# Editing a minibinder against a PLAT domain-containing protein

A phenylalanine on a loop stands out at this site on a PLAT domain-containing protein from Burkholderiaceae. The site also includes a helix bearing tryptophan, tyrosine and histidine, along with acidic and basic side chains.

Target sequence: MKKEARDLLGDLINGRLSPEEAEAVYDWYMDNLTVDDPPVTDMLGFSKKEWTAYAHGAEFQDVANWRAHGWPDTCFVCGKPIVSDNFGWLAREHEGRMQLKHVMCPKK

Starting binder: SFSKKDKRFLYSLAEQLKENPKEEIKRLVVQLLIEVLEENGYSEEIKEIVKNMTIEELIEFIKYLMKQ

Predicted complex (target, then binder):
């Protein structure tokens, strides 16, 4: 594998990678990037909120789906809005699908 | 030692504190960090210490946890 900039979520959306293959690519970049390289998020083409979602509990297939079809905009605990561009939410499975909740709302 | 998922979560928390060093962000990060510590079996004493840390102390503590 070459250390080149790419769009990991785009490859997943277009069916060029499976979710398992996307995780393997991510792991390889994490293992092979150095201080001289751009951040892994830039190298793999993540937006900040896409990286935040992955870091906060989502899987690549969830984030890919949200890029393609739209981000969740409500908290599944309180029903109030979430602005996904802002900090203050987590991604958690609820009723069989990945959803968003506010950090301060109780666990379900 | 923390899982890969926990380490990237911890990294994200440190990034948020560095980029936006406000008390509002600290409060959210402290809540999230306590959840990670609880899931990994840390004592209530350690969780109480974290609640009283400064932003700078939190960043350094998170970096320490990521090395474990």
């Amino acid at each position: 594998m070459k250390k080149e900039a790419r769009d990991l979520l785009g490859d997943l959306i277009n069916g060029r990678l499976s979710p398992e293959e996307a995780e393997a690519v991510y792991d390889w970049y994490m293992d092979n990037l150095t201080v001289d390289d751009p951040p892994v998020t830039d190298m793999l083409g993540f937006s900040k909120k896409e990286w935040t979602a992955y870091a906060h509990g989502a899987e690549f297939q969830d984030v890919a789906n949200w890029r393609a079809h739209g981000w969740p905009d409500t908290c599944f605990v309180c029903g109030k809005p979430i602005v996904s561009d802002n900090f203050g939410w987590l991604a958690r499975e609820h009723e069989g699908r990945m959803q968003l909740k506010h950090v301060m709302c109780p666990k379900k | 030692s923390f899982s890969k998922k926990d380490k990237r979560f911890l990294y994200s928390l440190a990034e948020q504190l560095k980029e936006n060093p406000k008390e509002e962000i600290k409060r959210l990060v402290v809540q999230l960090l306590i959840e990670v510590l609880e899931e990994n079996g840390y004592s209530e004493e350690i969780k109480e210490i974290v609640k009283n840390m400064t932003i700078e102390e939190l960043i350094e503590f998170i970096k320490y946890l990521m090395k474990q």

At the start, the binder's first helix runs along target W51, Y54, A55 and H56, while its second meets target L90, V103 and M104. Both touch the phenylalanine, F87. All structures and outcomes here come from computer prediction, with nothing measured in a laboratory. Each variant is built from and compared with the working design, the best one so far.

## S12Q+L28S

What happens with a longer side chain in helix 1 and a shorter one in helix 2?

Prediction: S12Q+L28S is severely damaging and is discarded. Binder S12 hydrogen-bonds to target H56, and binder L28 rests against target F87, V103 and M104. The variant cannot be placed reliably on the target, so crowding or lost packing are only possible explanations.

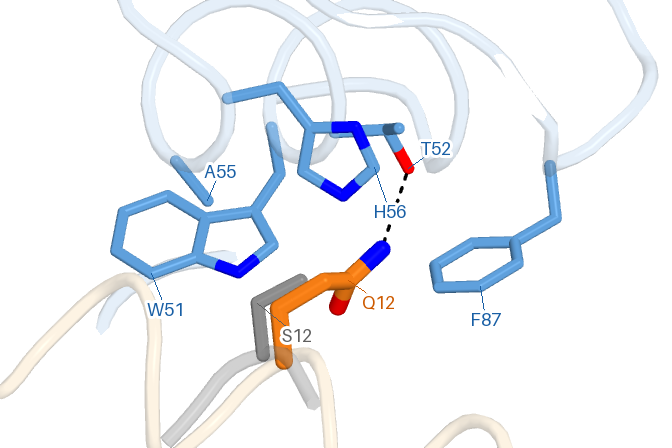
S12Q, with the old side chain gray, the new one orange, and target residues including W51 and H56 blue. These views use one predicted model apiece and draw its polar contacts as dashes; the text follows the consensus of the predictions, so the two can differ.

## Q16T+E19K

How does helix 1 take a shorter side chain and a charge reversal?

Prediction: Q16T+E19K is damaging and is dropped. Threonine still touches target F87, but binder E19's salt bridge to target K48 disappears, as expected when lysine replaces an acid. Hydrogen bonds to target H56 and W51 also go.

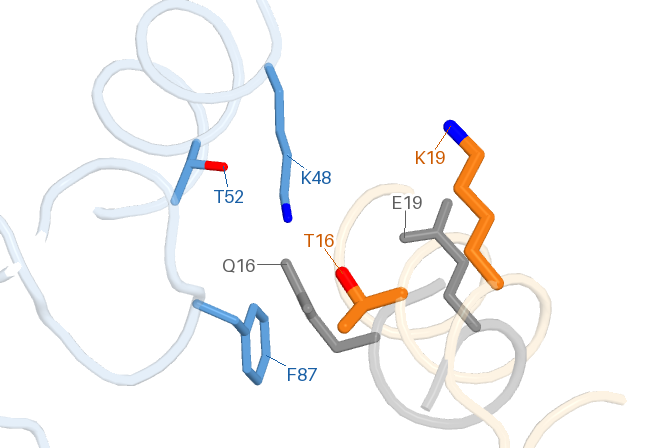
Q16T+E19K beside target K48, T52 and F87.

## F9T+L28Q

What if two hydrophobic interface residues become polar?

Prediction: F9T+L28Q is strongly advantageous and becomes the working design. Binder position 9 trades packing against target H56 and L90 for a hydrogen bond to the backbone of target A55. Binder Q28 keeps target F87 and M104, exchanging V103 for G88. Binder K5 also gains a bond to target G57's backbone, suggesting that the smaller threonine lets helix 1 settle closer, though neither edit is tested alone.

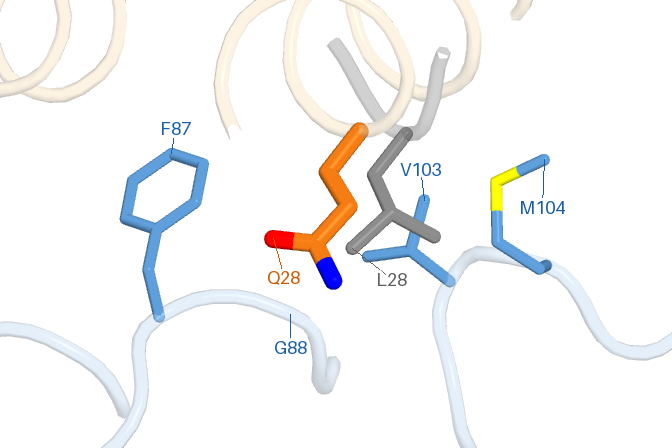
L28Q beside target F87, G88, V103 and M104.

## I62L+K63E

What comes of editing helix 4?

Prediction: I62L+K63E is damaging and is not kept. Neither position has a lasting contact with the target before or after, so the contacts do not explain this result.

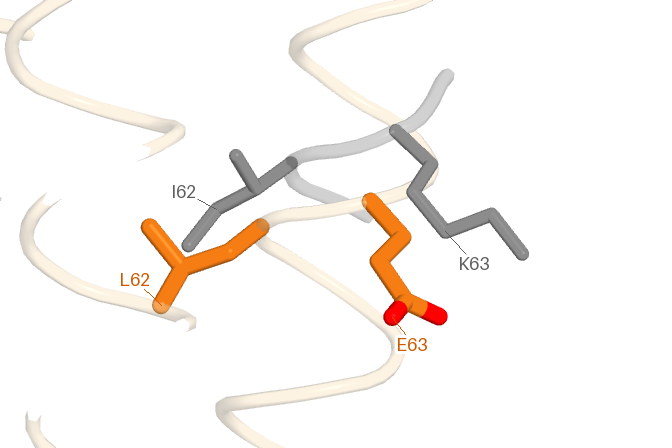
I62L+K63E, with no target residue close enough to draw.

## S12W+Q16V+Q28N

What follows from enlarging a serine while shortening two glutamines?

Prediction: Severe damage follows from S12W+Q16V+Q28N, which is discarded. Binder S12 fits against target W51 and H56, and both glutamines touch target F87. The variant has no dependable modelled placement; tryptophan may be too large for serine's niche.

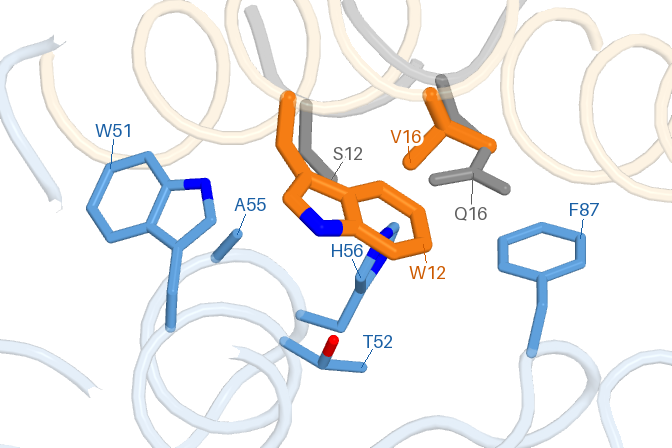
S12W+Q16V near target W51, H56 and F87.

## R8V+E35D

How does the design fare when two long, charged side chains shrink?

Prediction: R8V+E35D is damaging and is set aside. Binder R8 pairs with target E23 and hydrogen-bonds to target Y54, whereas valine offers only packing against target W51, Y54 and A55. Binder position 35 switches its salt bridge from target R92 to K107. Losing arginine's polar network plausibly contributes.

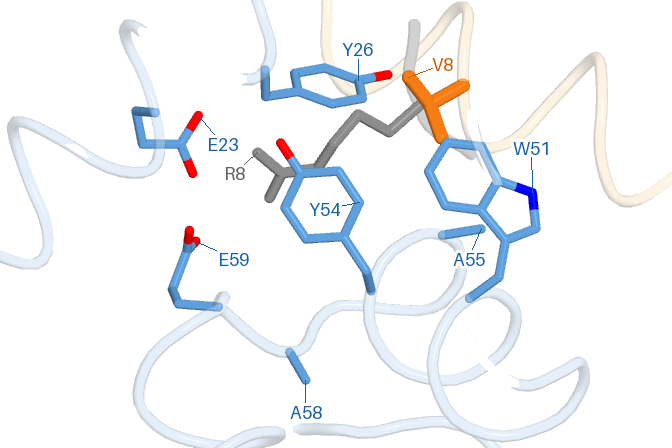
R8V among target E23, Y26, W51, Y54 and A55.

## K5R+T9F

What if lysine becomes arginine and phenylalanine returns?

Prediction: K5R+T9F is highly damaging, so binder K5 and T9 stay. Arginine preserves the salt bridge to target E59, and phenylalanine again meets target H56 and L90. However, the hydrogen bonds to the target backbone at G57 and A55 vanish, and the added packing seems a poor substitute.

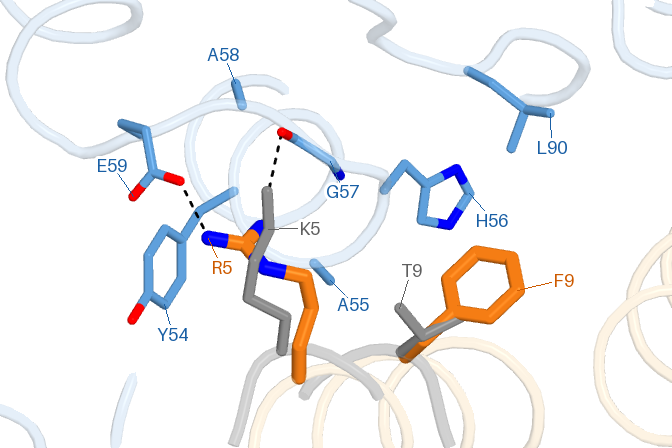
K5R+T9F near target A55, H56, G57, E59 and L90.

## T9L+Q31M+E35Y

What does a more hydrophobic face across helices 1 and 2 do?

Prediction: T9L+Q31M+E35Y is severely damaging and is dropped. Methionine retains glutamine's partners, target V103 and M104, while tyrosine replaces the salt bridge to target R92 with packing and a hydrogen bond. Leucine touches target H56 but lacks threonine's hydroxyl for bonding to target A55. Binder S12 also loses its bond to target H56, hinting that helix 1 is displaced.

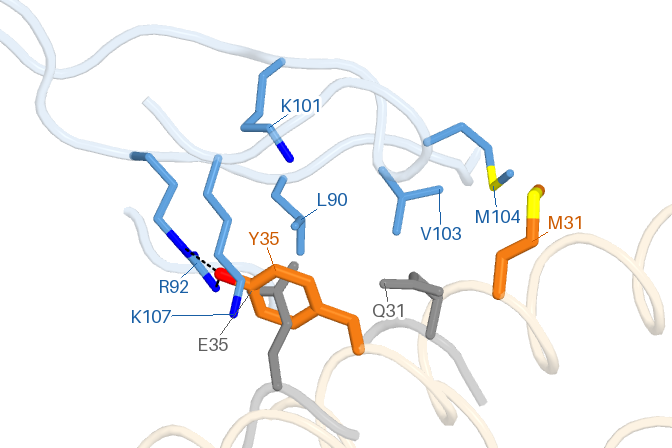
Q31M+E35Y near target R92, V103, M104 and K107.

## K5N+L13W+Q16V

How do asparagine, tryptophan and valine suit helix 1?

Prediction: Together, K5N+L13W+Q16V are highly damaging, and none is kept. Asparagine loses lysine's hold on target G57 and E59. Binder positions 13 and 16 still touch target F87, and tryptophan bonds to target H56 while binder S12 stops doing so. The missing lysine contacts may account for part of the cost.

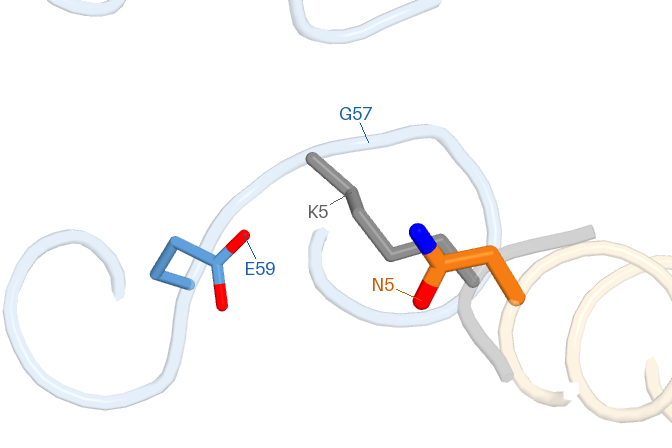
K5N beside target G57 and E59.

## L13V+Q31L+E38F

What if a leucine shrinks while helix 2 gains nonpolar side chains?

Prediction: L13V+Q31L+E38F is severely damaging and is discarded. Valine keeps target F87, binder position 31 keeps target M104 but loses V103, and phenylalanine gives up glutamate's glancing contact with target K107. Binder L32 shifts from target H56 toward F87. These modest changes do not readily explain so large an effect.

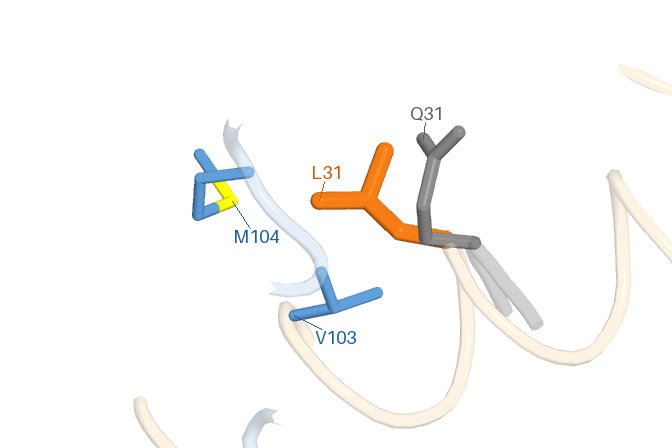
Q31L beside target V103 and M104.

## K4G+R8Q

What is the effect of removing two positive charges from helix 1?

Prediction: The effect of K4G+R8Q is highly damaging, so both charges stay. Salt bridges to target D27 and E23 disappear, along with arginine's bonds to target Y54. Glycine's backbone bonds to target Y26, and glutamine lies against target W51 and A55, but neither complements the acidic patch. Glycine may also loosen the helix.

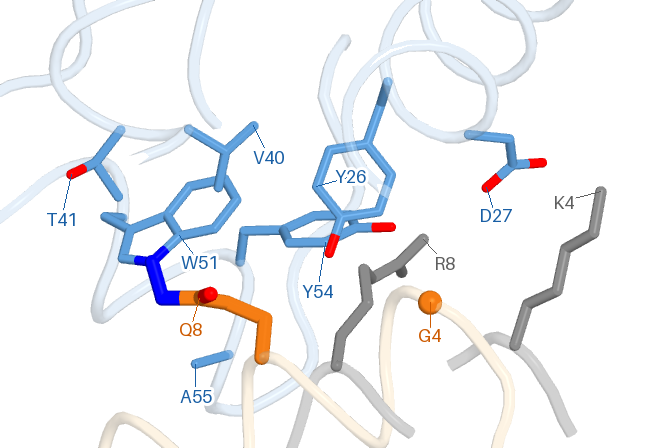
K4G+R8Q near target Y26, D27, W51 and Y54.

## Q16Y+R27I

How does an aromatic ring in helix 1 combine with isoleucine in helix 2?

Prediction: Q16Y+R27I is damaging and is left behind. Tyrosine keeps target F87 and adds N86, while binder position 27 only grazes target M104 either way. The contacts give no clear cause.

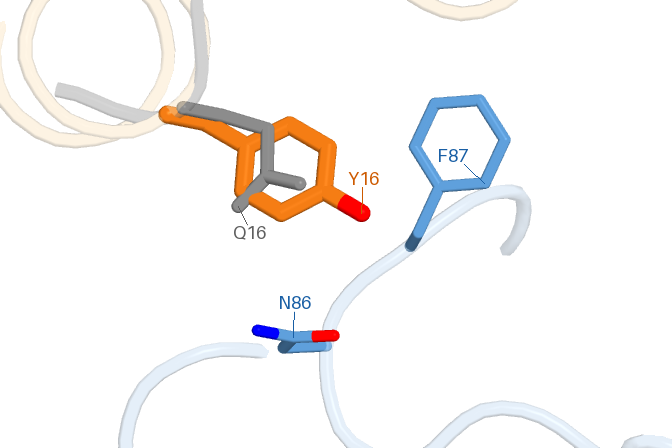
Q16Y beside target N86 and F87.

## K5R+R27L+V29L

What happens when arginine at binder position 5 accompanies two new leucines?

Prediction: K5R+R27L+V29L is damaging and is not carried forward. Binder R5 holds target G57 but loses E59 and approaches target R92, where like charges may repel. Binder L27 loses a faint contact with target M104, and binder L29 touches target F87 as valine does.

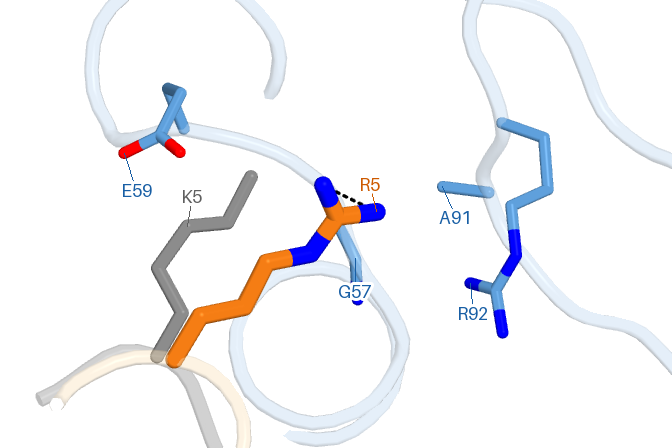
K5R near target G57, E59 and R92.

## R8Y+Q28R

What if helix 1 gives up an arginine and helix 2 acquires one?

Prediction: The exchange R8Y+Q28R is damaging and is dropped. Tyrosine nestles among target Y26, M30, W51 and Y54 but forfeits the salt bridge to target E23 and hydrogen bonds to Y54. Binder R28 adds target V103 and a bond to target F87's backbone, apparently without compensating.

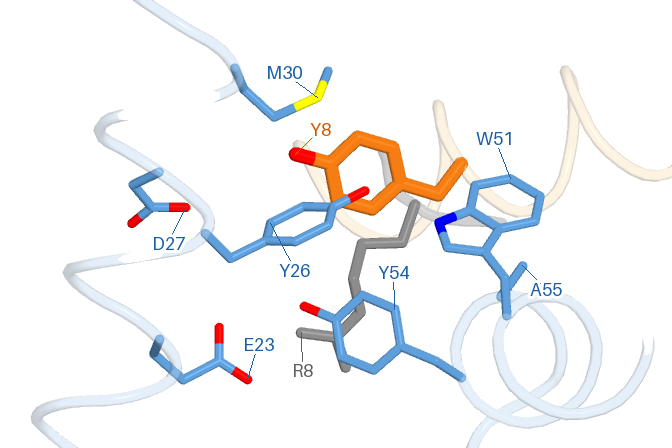
R8Y among target E23, Y26, M30, W51 and Y54.

## K5L+Q28S

How do leucine and serine compare with two longer polar residues?

Prediction: K5L+Q28S is damaging, leaving the working design unchanged. Leucine touches target G57 but cannot reproduce lysine's hydrogen bond there or its salt bridge to target E59. Serine keeps target F87 while losing G88 and M104. Either loss could matter.

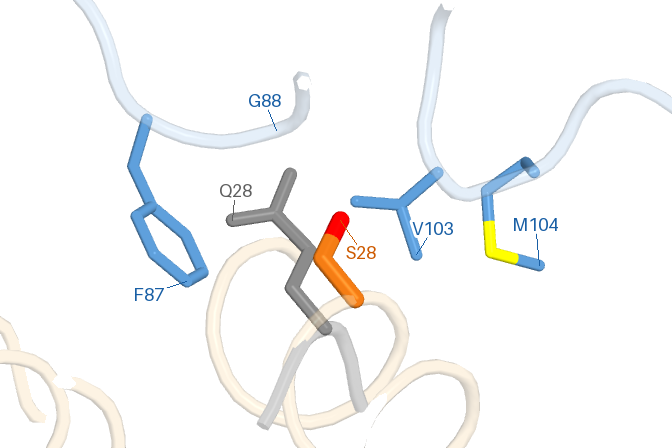
Q28S beside target F87, G88, V103 and M104.

## Q16E+V29A

What results from adding an acid and trimming a valine?

Prediction: Q16E+V29A is advantageous, and both edits join the working design. Glutamate keeps glutamine's packing against target F87 and adds a salt bridge to target K48, while alanine only brushes F87. Binder R8 also pairs with target E59. A complementary charge on a similarly shaped side chain is a plausible benefit, though alanine's share is unknown.

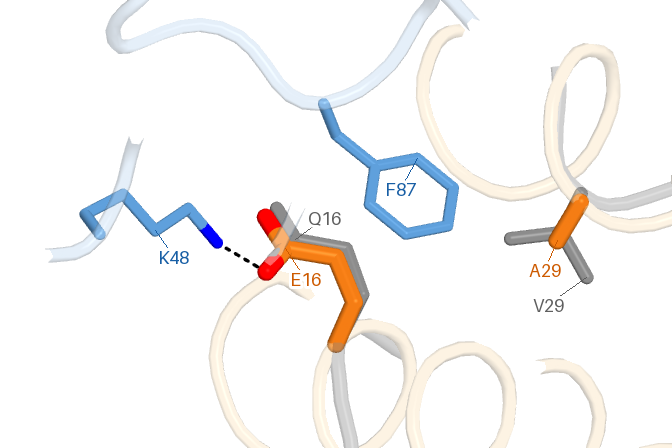
Q16E+V29A beside target K48 and F87.

## Y11L+E15Q+Y64M

What if two tyrosines are replaced and an acid is neutralized?

Prediction: The combination Y11L+E15Q+Y64M is advantageous and is carried forward. Leucine retains target M30 and W51 while releasing V40. Binder Q15 hydrogen-bonds to target W51, whereas the working design's glutamate has no lasting partner. Binder position 64 stays off the interface. The gain may reflect a better fit around the target tryptophan.

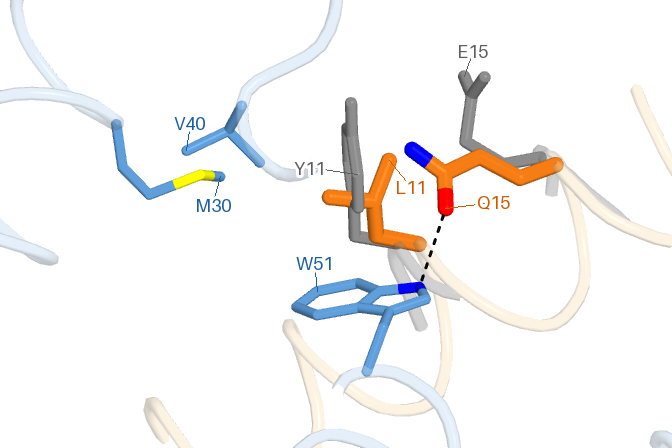
Y11L+E15Q near target M30, V40 and W51.

## K4Y+K5L+S12W

How does helix 1 respond to three bulky, uncharged side chains?

Prediction: K4Y+K5L+S12W is severely damaging and is discarded. The lysines' salt bridges to target D27 and E59 are lost. Tryptophan spreads across target W51, T52, A55, H56 and F87, bonding to T52 in place of serine's bond to H56. Binder T9 loses its backbone bond to target A55, and binder Q15 its bond to target W51, suggesting that bulk unseats the helix.

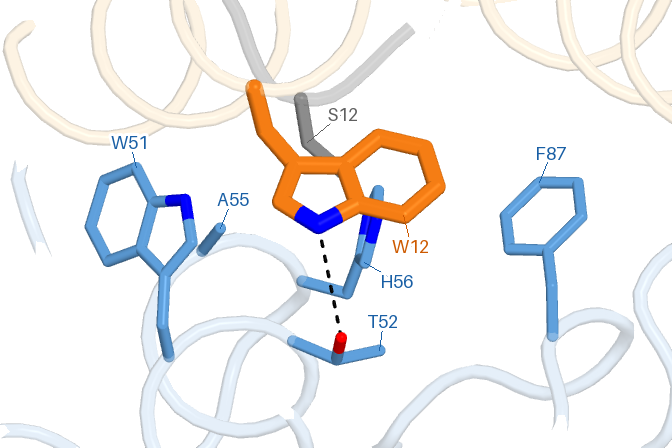
S12W among target W51, T52, A55, H56 and F87.

## The final design

The best design carries F9T+Y11L+E15Q+Q16E+L28Q+V29A+Y64M. It is predicted to be far better than the start, with a confidently modelled interface.

Final binder: SFSKKDKRTLLSLAQELKENPKEEIKRQAVQLLIEVLEENGYSEEIKEIVKNMTIEELIEFIKMLMKQ

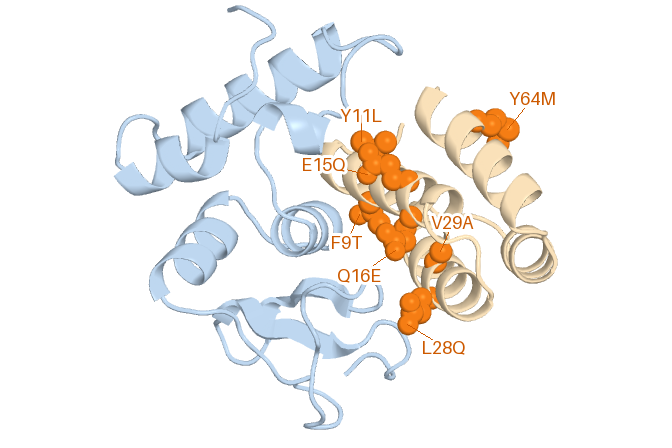
The final complex, with the target pale blue, the binder pale orange and side chains that differ from the start as orange spheres.

## What does this target want from a binder?

Because edits always come in groups, preferences at single positions are inferences. The predictions favor positive charges early in helix 1: binder K4, K5 and R8 meet target D27, E59 and E23, respectively. They also favor small hydroxyl-bearing residues at binder positions 9 and 12, bonding to target A55's backbone and to target H56. Further along, binder L11 and Q15 offer packing and a hydrogen bond to target W51, and an acid at binder position 16 pairs with target K48.

Target F87 is surrounded by binder L13, E16, I25, Q28 and A29, so both aliphatic and long polar side chains appear suitable there. Binder Q31 and L32 cover target V103, while binder E35 and E38 supply negative charges for target R92 and K107.

The predictions argue against enlarging binder positions 9 or 12, replacing binder K5 or R8, and trading salt bridges and hydrogen bonds for hydrophobic bulk.